# Refining a minibinder against the regulatory protein GemA

Target, bacterial GemA: MAFNTRRSLLAKVHIAKKDLGLDDAAYRAILARHGVESSSKLDLKGLEKLLTHMEKLGWESTPKQAKPRINAEHITIPDRDPHVRQKRYALALAKALGWSLVGLQKRIKQQFGIENILWLNDQASLQTLIKDMTNRCRKKGIDPSPDKTGAA

Starting binder, 90 residues: DEEDEEDDDEEFYQVILQYVYRLLYNNPFFAEIFLQYIFKAIEHGEKKYEDFYESLNEKEKKIYKEVIEIIKFVKKEDEEFEERRRRRRQ

A model of the two together, with the target as the first chain:
């Protein structure tokens, strides 16, 4: 059973309002059924009751959405990132190697102590990462050139 | 000391992360980075992270603004509740 803090329930209520498309008048009417004009006046149990009410209106806390895909190319390296080309190239190499994004992040954390590729801003570290990945591509018979990986 | 660490709300973080993950279409890696930037922008000032925001596409910019609003609103409403409780005790 997941533990629910007051802040977590408040977040769920506001997400449910947005997901249900409730305008302010409809939301206030629901709050009035719970005896309040604001969710800030509900305690933990009051927020649980409010959220149950919103679920009965059709809110799904875990909607039927596409599951995360390993190797998805949905990470965005900002265009103004000073290492944007190298970071995009590393993502393309990871895809070519069949590595998940989680797997790439674990490698970066183990090798450089950095939590994610967006924070890997040391030029030498980026060069080392790319060299390691291109070497692995070559050992597998995969052409690592930027034209073939789509990094351009 | 350790009491400060117990103020962290992992369940709140996970609720927001799941929402961001859903909106960013199956990119849990980016969703976590995206959310970390948002929390840092709230803590250290949105102007400090303006370059990250400006690099986002239009959909991501809308999500960024929306998530910031949710986090700020939740914190404000929770603080108002606790302040009312404290005053009633006195």
């Amino acid at each position: 059973m997941a533990f629910n803090t007051r802040r977590s329930l408040l977040a769920k209520v506001h997400i449910a309002k947005k997901d249900l498309g409730l305008d302010d008048a409809a939301y206030r009417a629901i709050l009035a059924r719970h005896g309040v004009e604001s969710s800030s006046k509900l305690d933990l149990k009051g927020l649980e009751k409010l959220l149950t009410h919103m679920e009965k209106l059709g809110w799904e806390s875990t909607p039927k959405q596409a599951k995360p895909r390993i190797n998805a190319e949905h990470i965005t390296i900002p265009d103004r990132d000073p290492h944007v080309r190298q970071k995009r190239y590393a993502l393309a190499l990871a895809k070519a190697l069949g590595w998940s994004l989680v797997g790439l992040q674990k490698r970066i954390k183990q090798q450089f102590g950095i939590e994610n590729i967006l924070w890997l801003n040391d030029q030498a570290s980026l060069q080392t990462l790319i060299k390691d990945m291109t070497n692995r591509c070559r050992k597998k018979g995969i052409d690592p050139s930027p034209d073939k990986t789509g990094a351009a | 000391d350790e009491e400060d660490e117990e103020d962290d709300d992992e369940e709140f973080y996970q609720v927001i992360l799941q929402y961001v993950y859903r909106l960013l279409y199956n990119n849990p890696f980016f969703a976590e980075i995206f959310l970390q930037y948002i929390f840092k922008a709230i803590e250290h000032g949105e102007k400090k992270y303006e370059d990250f925001y400006e690099s986002l596409n239009e959909k991501e910019k809308k999500i960024y603004k929306e998530v910031i609003e949710i986090i700020k609103f939740v914190k404000k409403e929770d603080e108002e509740f606790e302040e009312r409780r404290r005053r009633r005790r006195q």

The site lies mainly on GemA's N-terminal region, where basic R6, R7 and K18 flank a nonpolar patch of L10, A11 and I15, with a stretch from S39 to D43 alongside. The starting binder covers it with helices 1 and 4, while its helix 2 reaches more distant target residues such as W119. All structures and binding effects described here are computed predictions, not experimental measurements.

Each candidate carries replacements in the binder and is compared with the parent, the best design up to that point.

## 1. L24->F + N26->L

This candidate is predicted to bind about as well as the parent, which stays. Both replacements sit in the loop after helix 1. Position 24 has no steady target contact with either side chain, and position 26 loses only a glancing touch on target R69. The extra nonpolar surface apparently finds nothing to pack against.

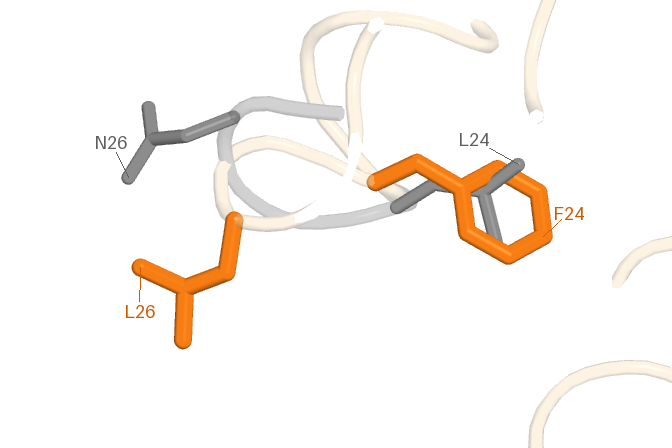
N26->L and L24->F, with old side chains gray and new ones orange; target residues, blue in these close-ups, are too distant to appear. Dashes in these pictures mark polar contacts in a single prediction; the discussion ignores those that don't recur across predictions.

## 2. Y21->P + F52->Y

The pair is predicted to weaken binding and is dropped. Position 21 in helix 1 stays clear of the target, while position 52 in helix 3 loses a faint contact with target P78. The pose shifts: binder Y19 gains packing on target W59 and P63, but binder E66 stops packing on target K18. Proline lacks the backbone NH that a helix needs, so distortion of helix 1 is a plausible cause.

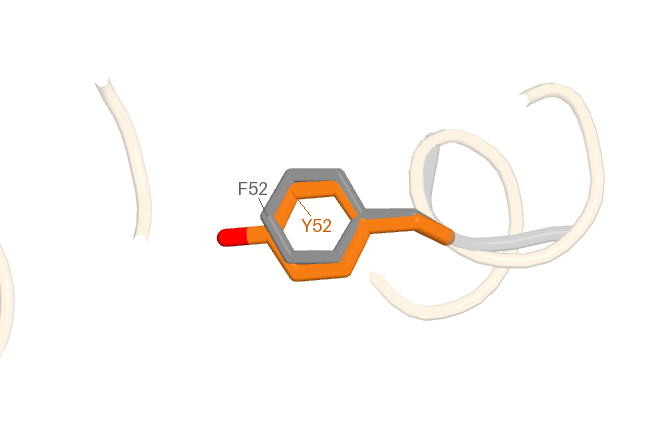
F52->Y, with no target residue close enough to draw.

## 3. V74->P + E80->Q

Here binding is predicted to weaken sharply, so the parent is kept. In helix 4, V74 packs on target R7, L10 and A11, whereas proline reaches only L10. Position 80 loses a slight touch on target S40. Some new contacts form as the pose shifts, but binder D78 loses its salt bridges to target R6 and R7, and binder E66 its bridge to target K18. The proline probably both fits the patch poorly and disturbs the helix carrying those acids.

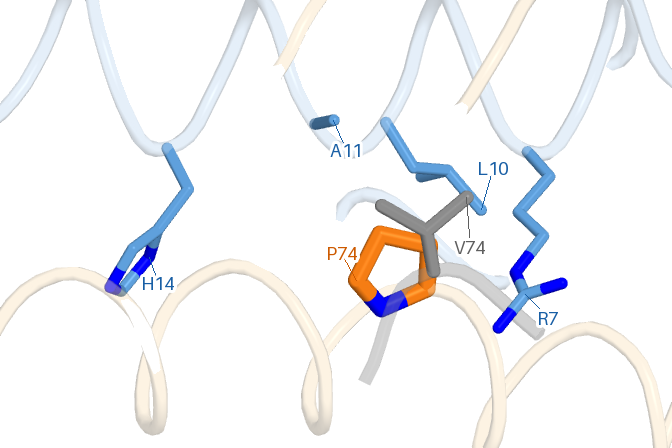
V74->P beside target R7, L10, A11 and H14.

## 4. D8->Q + L23->N

These replacements are predicted to strengthen binding, and the candidate becomes the parent. Neither position 8, in the N-terminal loop, nor position 23, in helix 1, contacts the target steadily before or after. The binder settles differently, with its I70 now packing on target A11 and I15. That nonpolar fit may help, though the contacts do not show which replacement brings it about.

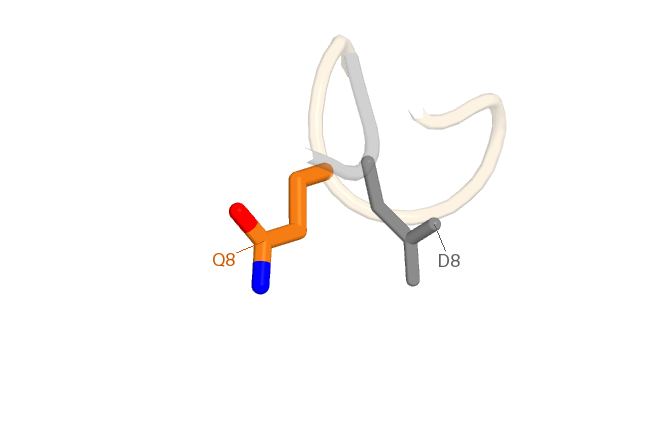
D8->Q, with no target residue within drawing range.

## 5. I16->P + N27->L

Predicted binding weakens, and neither replacement is kept. I16 in helix 1 grazes target A11, and loop residue N27 hydrogen-bonds to the backbone of target T76. Their replacements make no steady contact, and in the shifted pose binder D9 no longer packs on target T5. Either could be responsible, since proline can disrupt a helix and leucine's side chain cannot hydrogen-bond.

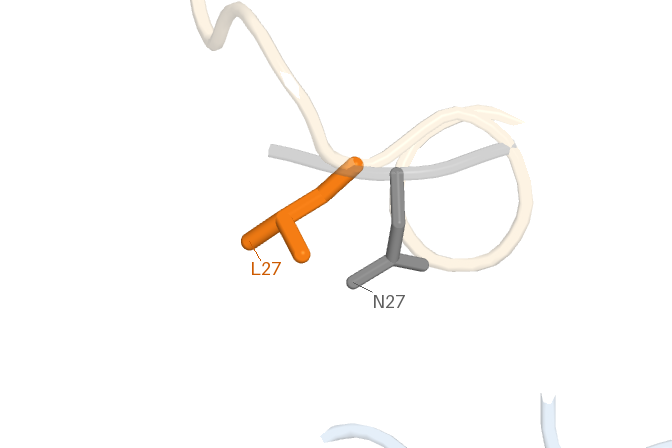
N27->L, with no target residue near enough to show.

## 6. V15->I + K75->E

This combination is predicted to weaken binding, leaving the parent in place. V15 in helix 1 packs on target S8, A11 and K12, and isoleucine loses A11. In helix 4, K75 has no steady contact, and glutamate only brushes target R7. Binder E69 gains a salt bridge to target K18, but binder D9 loses its hydrogen bond and packing with target T5. The larger isoleucine may seat helix 1 less well.

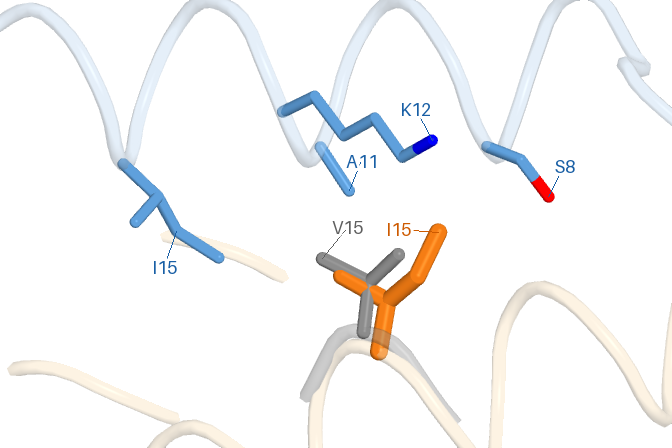
V15->I among target S8, A11, K12 and I15.

## 7. E66->F + V74->Y

The candidate is predicted to weaken binding greatly and is set aside. Its placement on the target is too uncertain for new contacts to be read. In the parent's helix 4, E66 forms a salt bridge with target K18, and V74 fits against target R7, L10 and A11. Phenylalanine cannot pair with a charge in that way, and tyrosine is probably too bulky for valine's place.

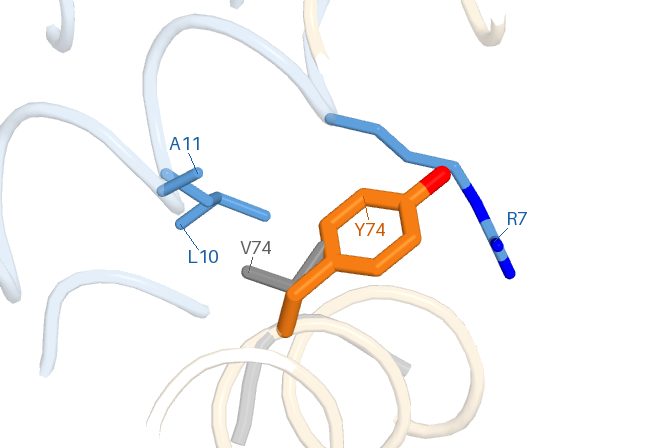
V74->Y laid onto the parent's pose, with target R7, L10 and A11.

## 8. F73->L + F81->Y

Together these are predicted to strengthen binding, and both carry forward. The helix 4 positions keep their partners: 73 packs on target H14, and 81 on target R6, S40, L42 and D43. Binder E77 gains a hydrogen bond to target H14 and loses one to S38, while binder I70 leaves target A11 and I15. The smaller leucine may give E77 room to reach the histidine, and tyrosine may suit its partly polar surroundings, but their contributions cannot be separated here.

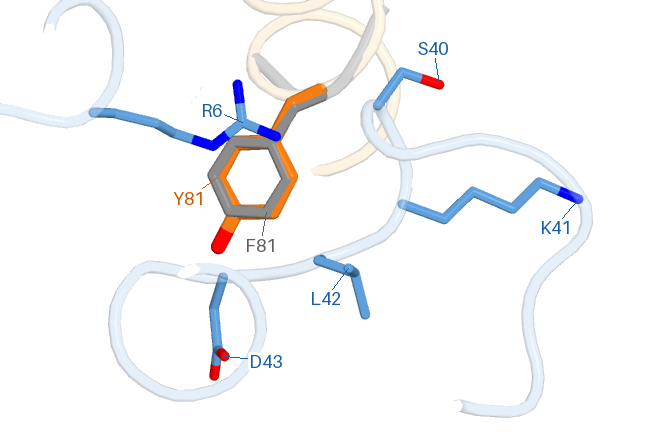
F81->Y against target R6, S40, K41, L42 and D43.

## 9. F30->N + Y37->N

Predicted binding is essentially unchanged, so the parent remains. Both positions lie in helix 2. Position 30 goes from no steady contact to grazing target I75, while position 37 gives up a hydrogen bond and packing with target W119 as the pose shifts. That aromatic contact appears to contribute little.

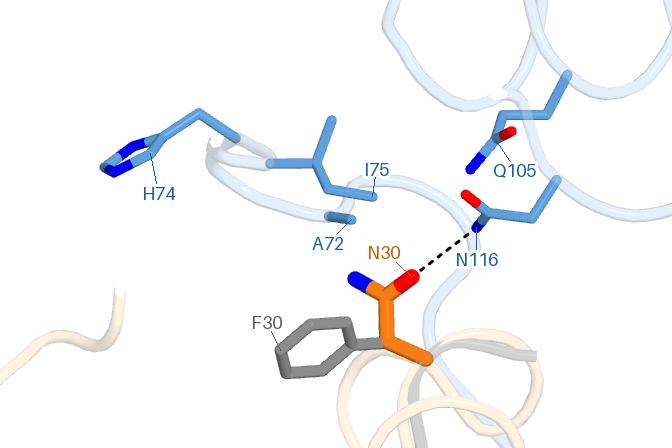
F30->N near target A72, H74, I75, Q105 and N116.

## 10. E11->D + E77->K

The replacements are predicted to weaken binding and are discarded. In helix 1, E11 packs on target F3, which the shorter aspartate only skims. In helix 4, K77 retains packing on target L10 and S40 but trades glutamate's hydrogen bonds to H14 and S39 for one to S38. Binder I70 also loses contact with target H14. Lysine cannot accept hydrogen bonds and adds positive charge against a basic surface, making it a likely contributor.

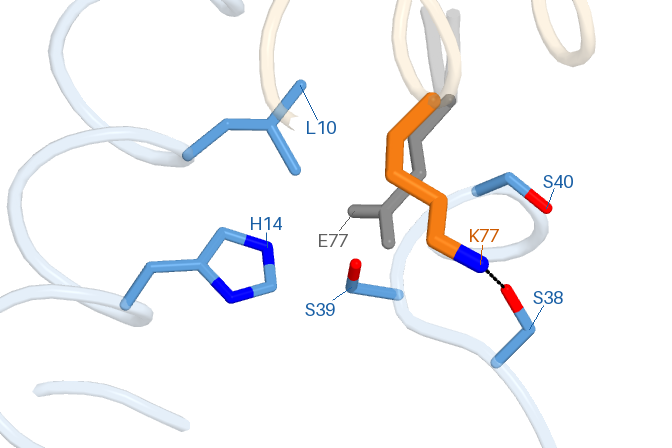
E77->K beside target L10, H14, S38, S39 and S40.

## 11. Y25->G + Y37->N

No clear change in binding is predicted, and the parent stands. Loop position 25 goes from no steady contact to a light touch on target P68. With the pose shifted, position 37 leaves target W119 to pack on D143 and hydrogen-bond to its backbone. Such easy exchange of partners suggests that helix 2 has no strongly preferred seat.

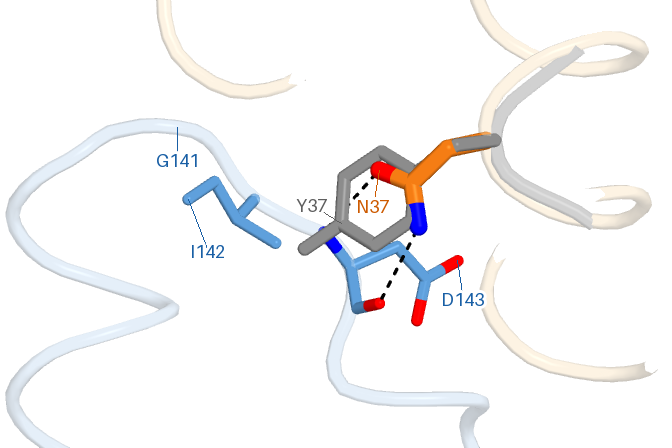
Y37->N near target G141, I142 and D143.

## 12. Y21->W + Y81->F

This pair leaves predicted binding about level and is not adopted. Tryptophan at 21, like tyrosine, has no steady target contact. Despite a shift in pose, F81 keeps packing on target R6, S40, L42 and D43 and adds K41. The ring at 81 therefore seems to matter more than its hydroxyl.

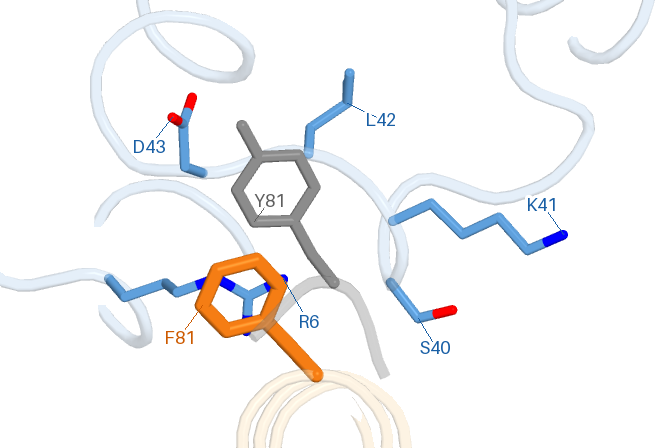
Y81->F against target R6, S40, K41, L42 and D43.

## 13. Q18->K + Y37->N

Binding is predicted to stay much the same, as does the choice of parent. In helix 1, Q18 packs on target P68, while lysine just reaches T62 in a shifted pose. Position 37 again loses target W119, this time without a new partner. Both of the lost contacts look peripheral.

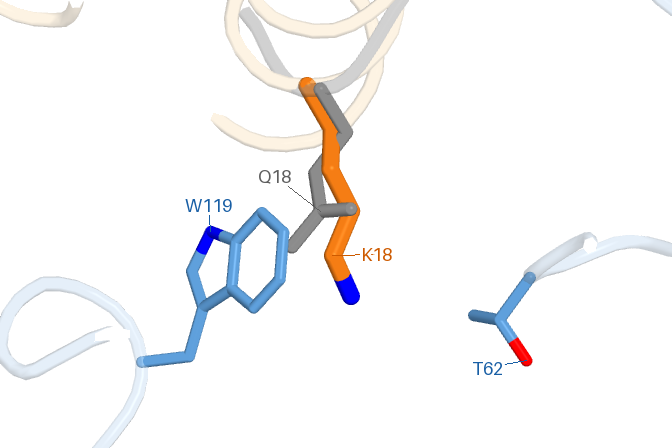
Q18->K with target T62 and W119.

## 14. E10->R + E11->A

The predicted effect on binding is negligible, so the parent is retained. At the start of helix 1, position 10 makes no steady contact with either charge. The pose shifts, and A11 only brushes target F3, which glutamate packed on, along with T5 and S8. Tolerance of this loss hints that E77->K was the costlier replacement in candidate 10, although it is never tested alone.

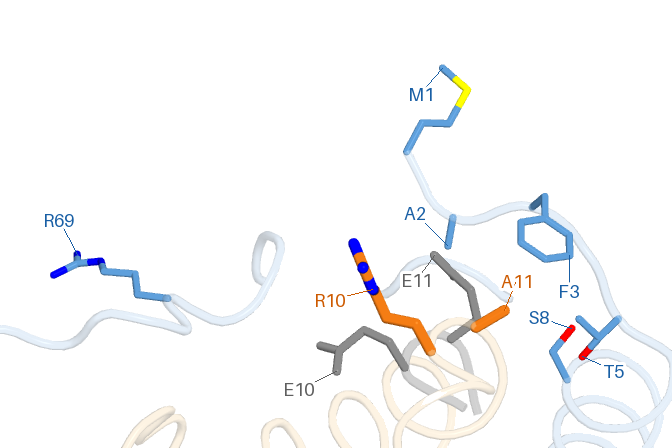
E11->A and E10->R near target M1, A2, F3, T5, S8 and R69.

## 15. Q36->G + I63->F

The candidate is predicted to strengthen binding and replaces the parent. Neither position 36 in helix 2 nor position 63 in helix 4 holds a steady target contact, before or after. The pose shifts, binder I70 loses packing on target H14, and binder K75 approaches the like charge of target R7. These contacts do not explain the gain, which may arise within the binder's own fold.

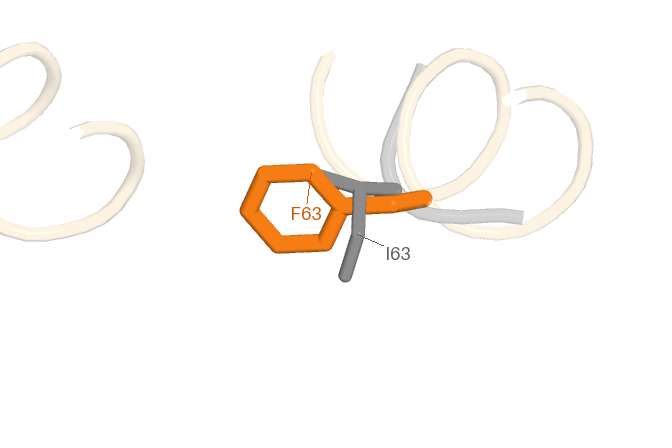
I63->F, with no target residue close enough to draw.

## The resulting design

Candidate 15 is the best overall, carrying D8->Q + L23->N + Q36->G + I63->F + F73->L + F81->Y. It is predicted to bind far more strongly than the starting design, with a confidently modelled interface.

Final binder: DEEDEEDQDEEFYQVILQYVYRNLYNNPFFAEIFLGYIFKAIEHGEKKYEDFYESLNEKEKKFYKEVIEIIKLVKKEDEEYEERRRRRRQ

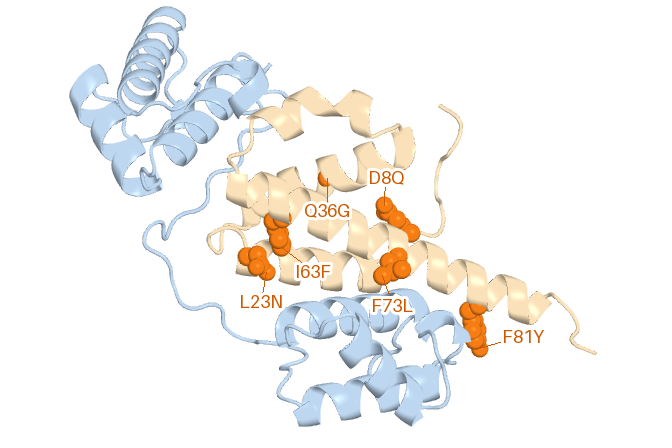
The whole final complex, with GemA pale blue, the binder pale orange and side chains that differ from the start as orange spheres.

## What GemA wants from a binder

The predictions favor an intact helix 4 that combines nonpolar packing with acidic side chains. Binder position 74 suits a compact valine against target R7, L10 and A11. Leucine at 73 covers target H14, and either aromatic ring tried at 81 fits against target R6, S40, L42 and D43. Around these, binder D78 pairs with target R6 and R7, binder E77 hydrogen-bonds to target H14 and S39, and binder E66 and E69 meet target K18. Binder E80 and R84 add hydrogen bonds to target S40.

In and just before helix 1, the modelled interface uses nonpolar F12, V15 and Y19 against target A11, K12 and I15. Binder D9 hydrogen-bonds to target T5, and binder R22 pairs with target D19. Contacts from helix 2 appear dispensable.

The predictions disfavor proline in helices 1 and 4, extra bulk at 15 or 74, and loss of the acids at 66 or 77, though each of these was tested alongside another replacement. Positions away from the target also deserve attention, since some predicted gains come with no direct contact at all.